The target is the bacterial toxin RelG. The site considered here spans its N-terminal loop, the strand that follows, and neighbouring helical surfaces that mix hydrophobic and charged side chains. The binder is a nanobody (VHH).

Target sequence: MAQTPYHVKIAPAAQRHIRALPAKNQKTIIKLIEALAINPRPPGVTKIEGMTGLYSEDVNHHRLIYKVEEQEVLLLMVK

Starting nanobody: QVQLAESGGGLVQAGGSLRLSCAASGRPDRIIIMGWFRQAPGKERDFVAGIGWSSGEIYYADSVKGRFTITRDNYKNTLYLQMDSLKPEDTAVYYCKGYFIDRGGLIVYTVWGQGTLVTVSS

Predicted complex (target, then binder):
Amino acid sequence: MAQTPYHVKIAPAAQRHIRALPAKNQKTIIKLIEALAINPRPPGVTKIEGMTGLYSEDVNHHRLIYKVEEQEVLLLMVK
Amino acid sequence: QVQLAESGGGLVQAGGSLRLSCAASGRPDRIIIMGWFRQAPGKERDFVAGIGWSSGEIYYADSVKGRFTITRDNYKNTLYLQMDSLKPEDTAVYYCKGYFIDRGGLIVYTVWGQGTLVTVSS
């Protein structure tokens, strides 16, 4: 059951975090955004309890914090 | 400005094949995902197939799995849909949709093509 890809929006704080990374790491983050647009709830993702639609995912030495609503993903932080 | 142009639609008998193309032009920003959607008369626009542009990961709607093949050519910024074993139920206007991220601003946006009609007769 494939779904329409999610529209990923990047919050201003996440934009600043991404821009502070080396170019190679920025390419890695773009690939992670691609993955979130396809499936924002991959195996192993942490759902933040008590807050609807808020997730944390550790990938490639980065932590992504994002919110999922109605076919949208808002990327809030990149550490 | 990014533009998407579909081609390859037409009239074909059931059991036949068609190949759709979608070319991205206008100095496209980074492509994240490209995909195909279709809209049959009187229905909503439905997802058909998509591909992650850098990863190559492919996703199909259940109704076309095993019959349609999505591919891409990163060099030409072109998306393809090979449609085999076509059924009258596949009759629709087929749209290409792209998900892009602009340079520098990190703004994700989407673009639709104009559509190409596929008619499958019984």

None of these binders has been made or assayed, and all structures and binding effects are computed. Residues are numbered sequentially along each chain, not by an antibody scheme. Each step makes one substitution in the incumbent, the best design so far. The first incumbent is the starting nanobody, which has no reliable modelled position on RelG.

## Step 1: Thr110→Leu

The binder with Thr110→Leu is expected to bind the target less avidly than the incumbent. This CDR3 substitution trades a small, β-branched hydroxyl side chain for a larger hydrocarbon. Neither design docks convincingly, so no contact accounts for the result, and Thr110 stays.

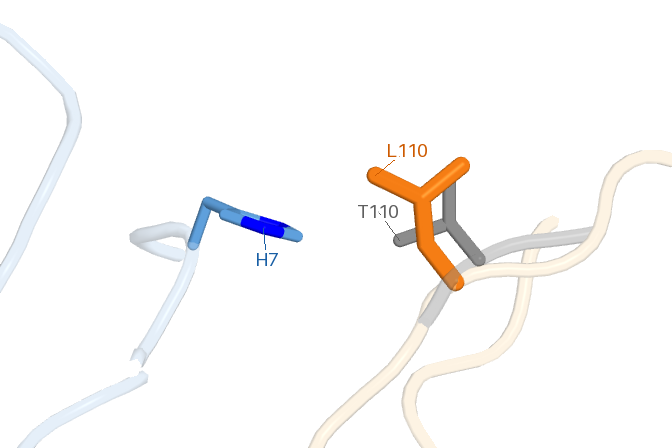
Thr110→Leu with target His7, showing the old side chain in gray, the new one in orange and target residues in blue. Throughout, dashed lines are the polar contacts of just the one model drawn; the discussion ignores those that don't recur across predictions.

## Step 2: Tyr99→His

If Tyr99→His is made in CDR3, the binder is predicted to bind worse. Histidine offers a smaller, more polar ring without the phenolic hydroxyl. The lost aromatic surface may matter, but the pose is uncertain with either residue. Tyr99 is kept.

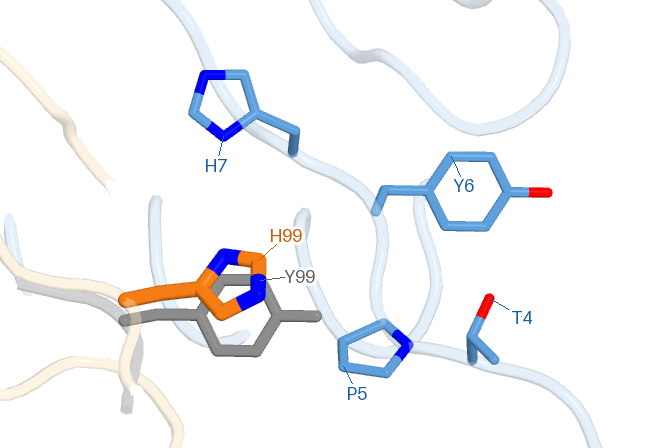
Tyr99→His with target Thr4, Pro5, Tyr6 and His7.

## Step 3: Ile101→Leu

Per the model, Ile101→Leu probably impairs recognition of the target. These isomers differ in where they branch, so CDR3 changes in shape while remaining about as hydrophobic. No dependable interface emerges to explain the preference, and isoleucine remains.

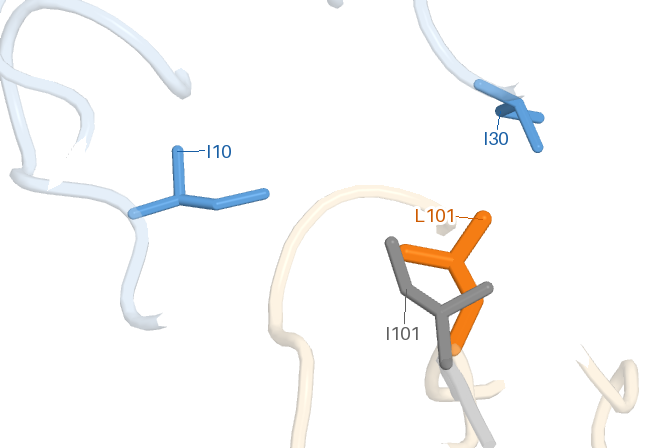
Ile101→Leu with target Ile10 and Ile30.

## Step 4: Gly52→His

The binder with Gly52→His should, by prediction, bind less avidly than the incumbent. A ring now occupies a CDR2 position that had no side chain, which could crowd the loop or restrict its backbone. Placement on RelG remains unresolved, and the substitution is dropped.

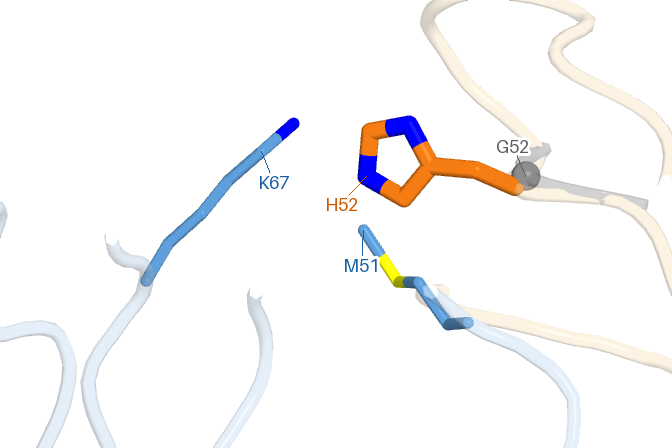
Gly52→His with target Met51 and Lys67, the old binder laid onto the new pose.

## Step 5: Tyr109→Asn

If Tyr109→Asn is made, predicted binding is worse. A short polar amide replaces a broad aromatic side chain in CDR3. Since neither version has trustworthy contacts, the cost could lie within the nanobody or at the target surface. The incumbent stands.

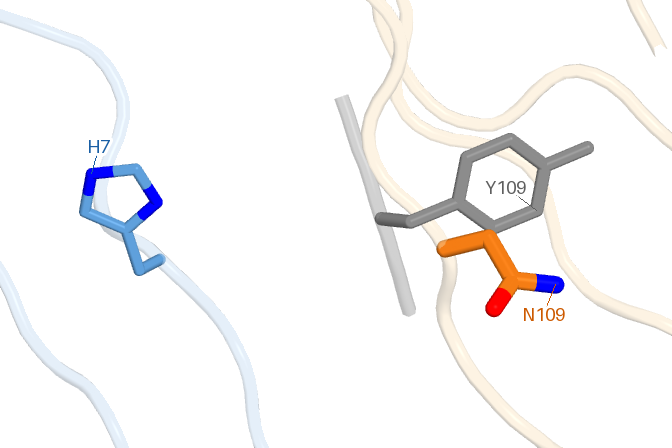
Tyr109→Asn with target His7.

## Step 6: Gly52→Arg

Per the model, Gly52→Arg probably weakens recognition, and it is discarded. The complex is again poorly defined. Long, charged arginine and compact, aromatic histidine both lose to glycine, suggesting that this CDR2 position has little room or needs glycine's backbone freedom.

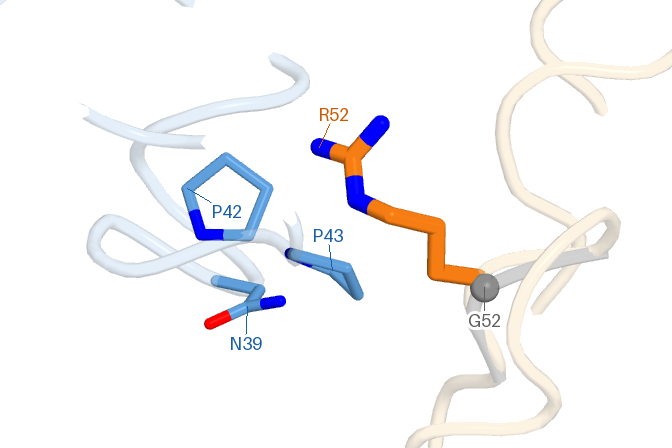
Gly52→Arg with target Asn39, Pro42 and Pro43, the old binder laid onto the new pose.

## Step 7: Ser54→Pro

The binder with Ser54→Pro is expected to bind less avidly than the incumbent. Proline stiffens CDR2 and removes both a hydroxyl and a backbone NH, each a potential hydrogen-bond donor. Without a settled pose, that explanation is tentative. Ser54 is retained.

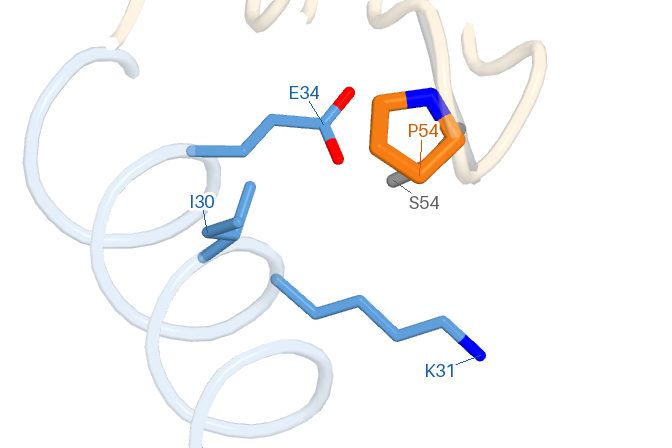
Ser54→Pro with target Ile30, Lys31 and Glu34.

## Step 8: Ser55→Asp

If Ser55→Asp is made, the binder is predicted to bind worse. Aspartate puts a negative charge in CDR2 where serine has a neutral hydroxyl. Neither model is secure enough to identify an opposing target residue, and the substitution is not adopted.

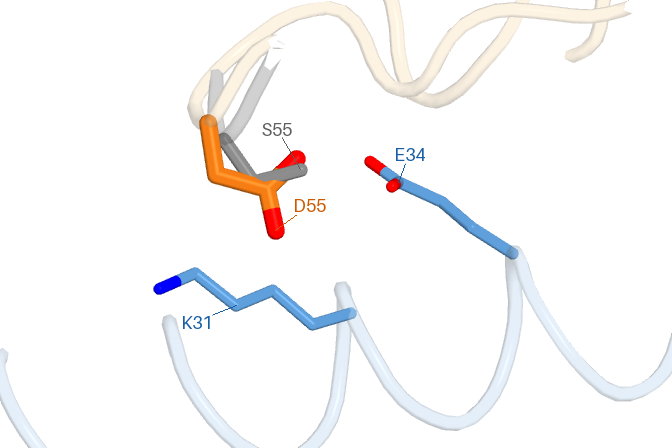
Ser55→Asp with target Lys31 and Glu34, the old binder laid onto the new pose.

## Step 9: Ser55→Tyr

Per the model, Ser55→Tyr probably impairs recognition. Tyrosine keeps a hydroxyl but carries it on a bulky ring, far from the backbone. Docking stays ambiguous, though the aspartate and tyrosine results together hint that this position suits a small, neutral residue. Serine stays.

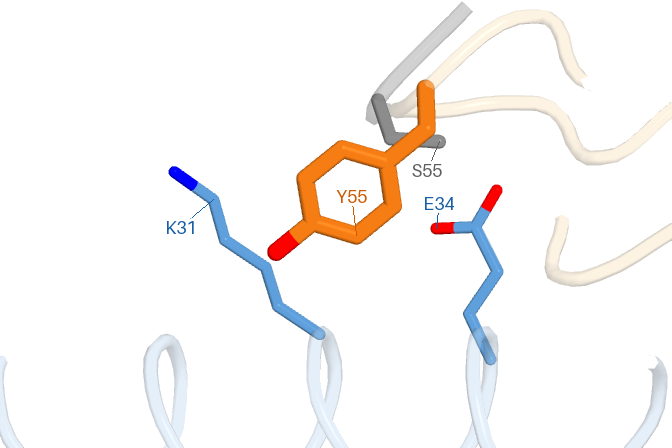
Ser55→Tyr with target Lys31 and Glu34.

## Step 10: Tyr109→Trp

The binder with Tyr109→Trp should bind less avidly than the incumbent, according to the computation. No reliable contacts are available for either. Tyrosine is retained over both smaller asparagine and larger tryptophan, so its particular shape may count for more than bulk alone.

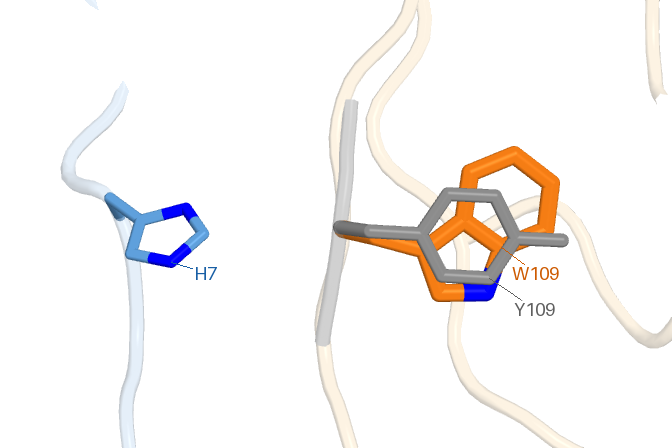
Tyr109→Trp with target His7.

## Step 11: Leu106→Ala

If Leu106→Ala is made, binding is expected to be worse. Truncation to a methyl group removes hydrophobic surface that CDR3 might otherwise bury, although the binding geometry is still undetermined. Leucine is kept.

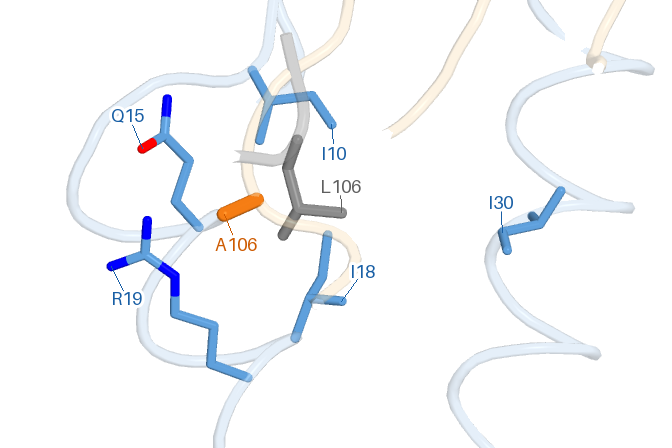
Leu106→Ala with target Ile10, Gln15, Ile18, Arg19 and Ile30.

## Step 12: Val108→Ile

Per the model, Val108→Ile probably hampers recognition. Isoleucine preserves β-branching at this CDR3 position and adds a carbon. A tight fit could explain the penalty, but neither pose is firm enough to show one. The starting nanobody remains the incumbent.

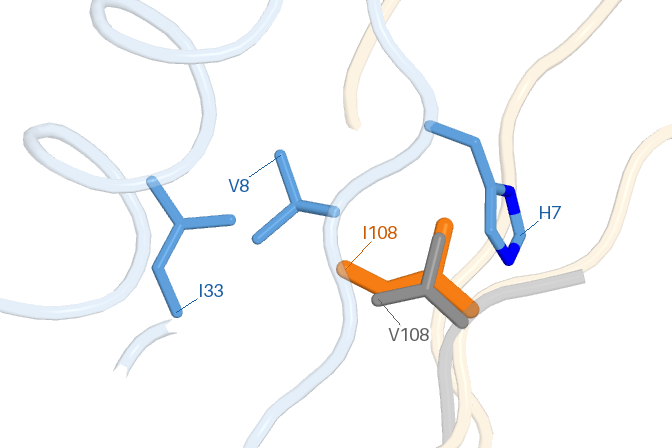
Val108→Ile with target His7, Val8 and Ile33.

## Step 13: Ile33→Val

The binder with Ile33→Val is expected to bind more avidly than the incumbent. With isoleucine at this CDR1 position the nanobody has no credible placement; with valine it docks, and Val33 rests against target Pro5. Valine is still hydrophobic, which suits the proline ring, and its shorter reach may let the surrounding surfaces meet. The substitution is carried forward.

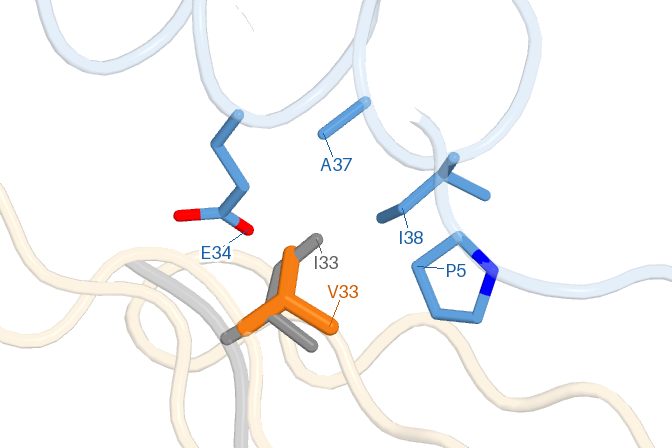
Binder Ile33→Val with target Pro5, Glu34, Ala37 and Ile38.

## Step 14: Gly105→Thr

If Gly105→Thr is made, the binder is predicted to bind far better. Gly105, in CDR3, only grazes target Gln15 and Arg19, whereas Thr105 hydrogen-bonds to Arg19 through its backbone. Because the bond uses the main chain, threonine may help by restricting a flexible loop to a suitable conformation.

Elsewhere, the backbone of binder Trp53 gains a hydrogen bond to target Glu34, and binder Tyr99 comes to lie against target His7. Binder Asp62 loses its hydrogen bond to the backbone of target Met1. The benefit may therefore be spread across the interface. The design with Val33 and Thr105 becomes the incumbent.

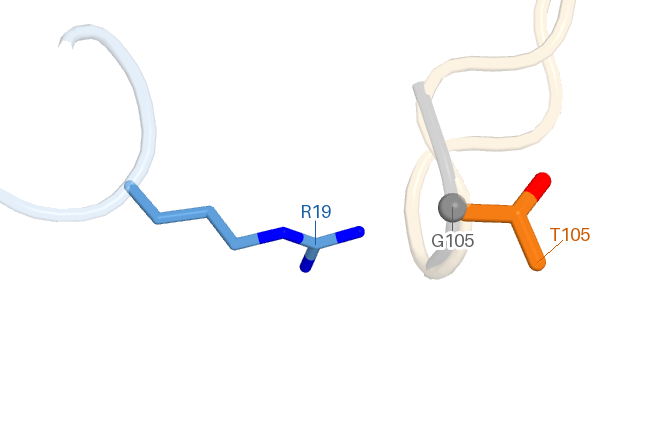
Gly105→Thr with target Arg19.

## Step 15: Glu57→Phe

Per the model, Glu57→Phe probably impairs recognition. Both side chains at this CDR2 position contact target Ile38, a seemingly natural partner for phenylalanine. However, the backbone hydrogen bond from binder Trp53 to target Glu34 disappears, as does the packing of binder Tyr99 against target His7. The rigid ring may shift the nanobody enough to disturb these other contacts. Glu57 stays.

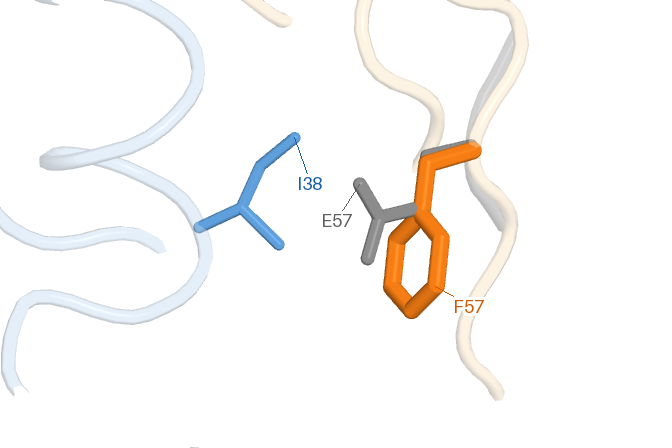
Glu57→Phe with target Ile38.

## Step 16: Ile32→Leu

The binder with Ile32→Leu is expected to bind far more avidly than the incumbent. In CDR1, Ile32 touches target Ile33 and Glu34, while Leu32 keeps only the Glu34 contact. The contacts thus do not explain the large gain. Moving the branch away from the backbone may ease the fit of the loop against the target helix. Leu32 is adopted.

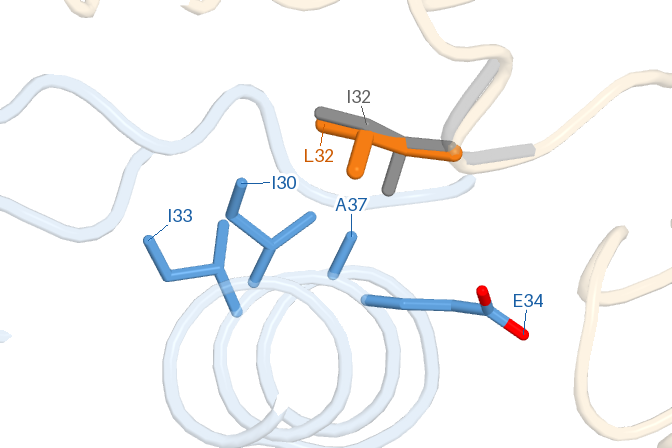
Ile32→Leu with target Ile30, Ile33, Glu34 and Ala37.

## The resulting design

The best design combines Ile32→Leu, Ile33→Val and Gly105→Thr. It is predicted to bind far better than the starting nanobody, and its interface is modelled with confidence.

Final sequence: QVQLAESGGGLVQAGGSLRLSCAASGRPDRILVMGWFRQAPGKERDFVAGIGWSSGEIYYADSVKGRFTITRDNYKNTLYLQMDSLKPEDTAVYYCKGYFIDRGTLIVYTVWGQGTLVTVSS

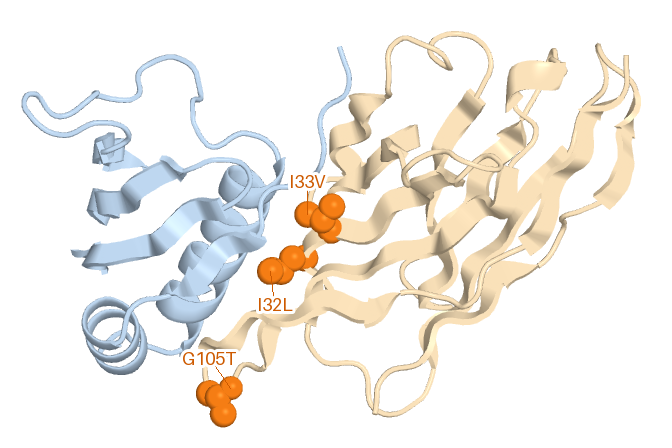
The whole final complex, with the target in pale blue, the binder in pale orange and side chains that differ from the start as orange spheres.

## What RelG wants from a binder

The predictions favor hydrophobic and aromatic cover for the target's N-terminal loop and strand. Target Pro5 is enclosed by binder Val33, Phe47, Tyr59 and Tyr99, while framework Phe37 and Phe47 meet target Thr4. Tyr99 also hydrogen-bonds to the Pro5 backbone and packs against target His7. Binder Val108 lies on target His7 and Val8, with a backbone hydrogen bond to His7.

On the helices, the predictions favor small polar residues and an accessible backbone opposite the charged side chains. Target Glu34 hydrogen-bonds with the main chain of binder residues 53 to 55 and with the Ser54 and Ser55 hydroxyls, and binder Leu32 packs against it. Target Arg19 bonds to the backbone of binder Gly104 and Thr105. Next to these, binder Leu106 supplies aliphatic bulk against target Gln15, Ile18 and Arg19. Binder Arg30 and Arg103 rest on target Ile30, and binder Glu57 and Tyr59 on target Ile38.

In the binder, the computed results argue against phenylalanine at 57, bulk at 52, proline at 54, aspartate or tyrosine at 55, histidine at 99, truncation at 106 and enlargement at 108. They also favor keeping Ile101, Tyr109 and Thr110. Apart from position 57, these cautions come from designs with uncertain poses and are not retested in the final background. The clearest predicted preferences concern side-chain shape: leucine at 32, compact valine at 33 and threonine in place of glycine at 105.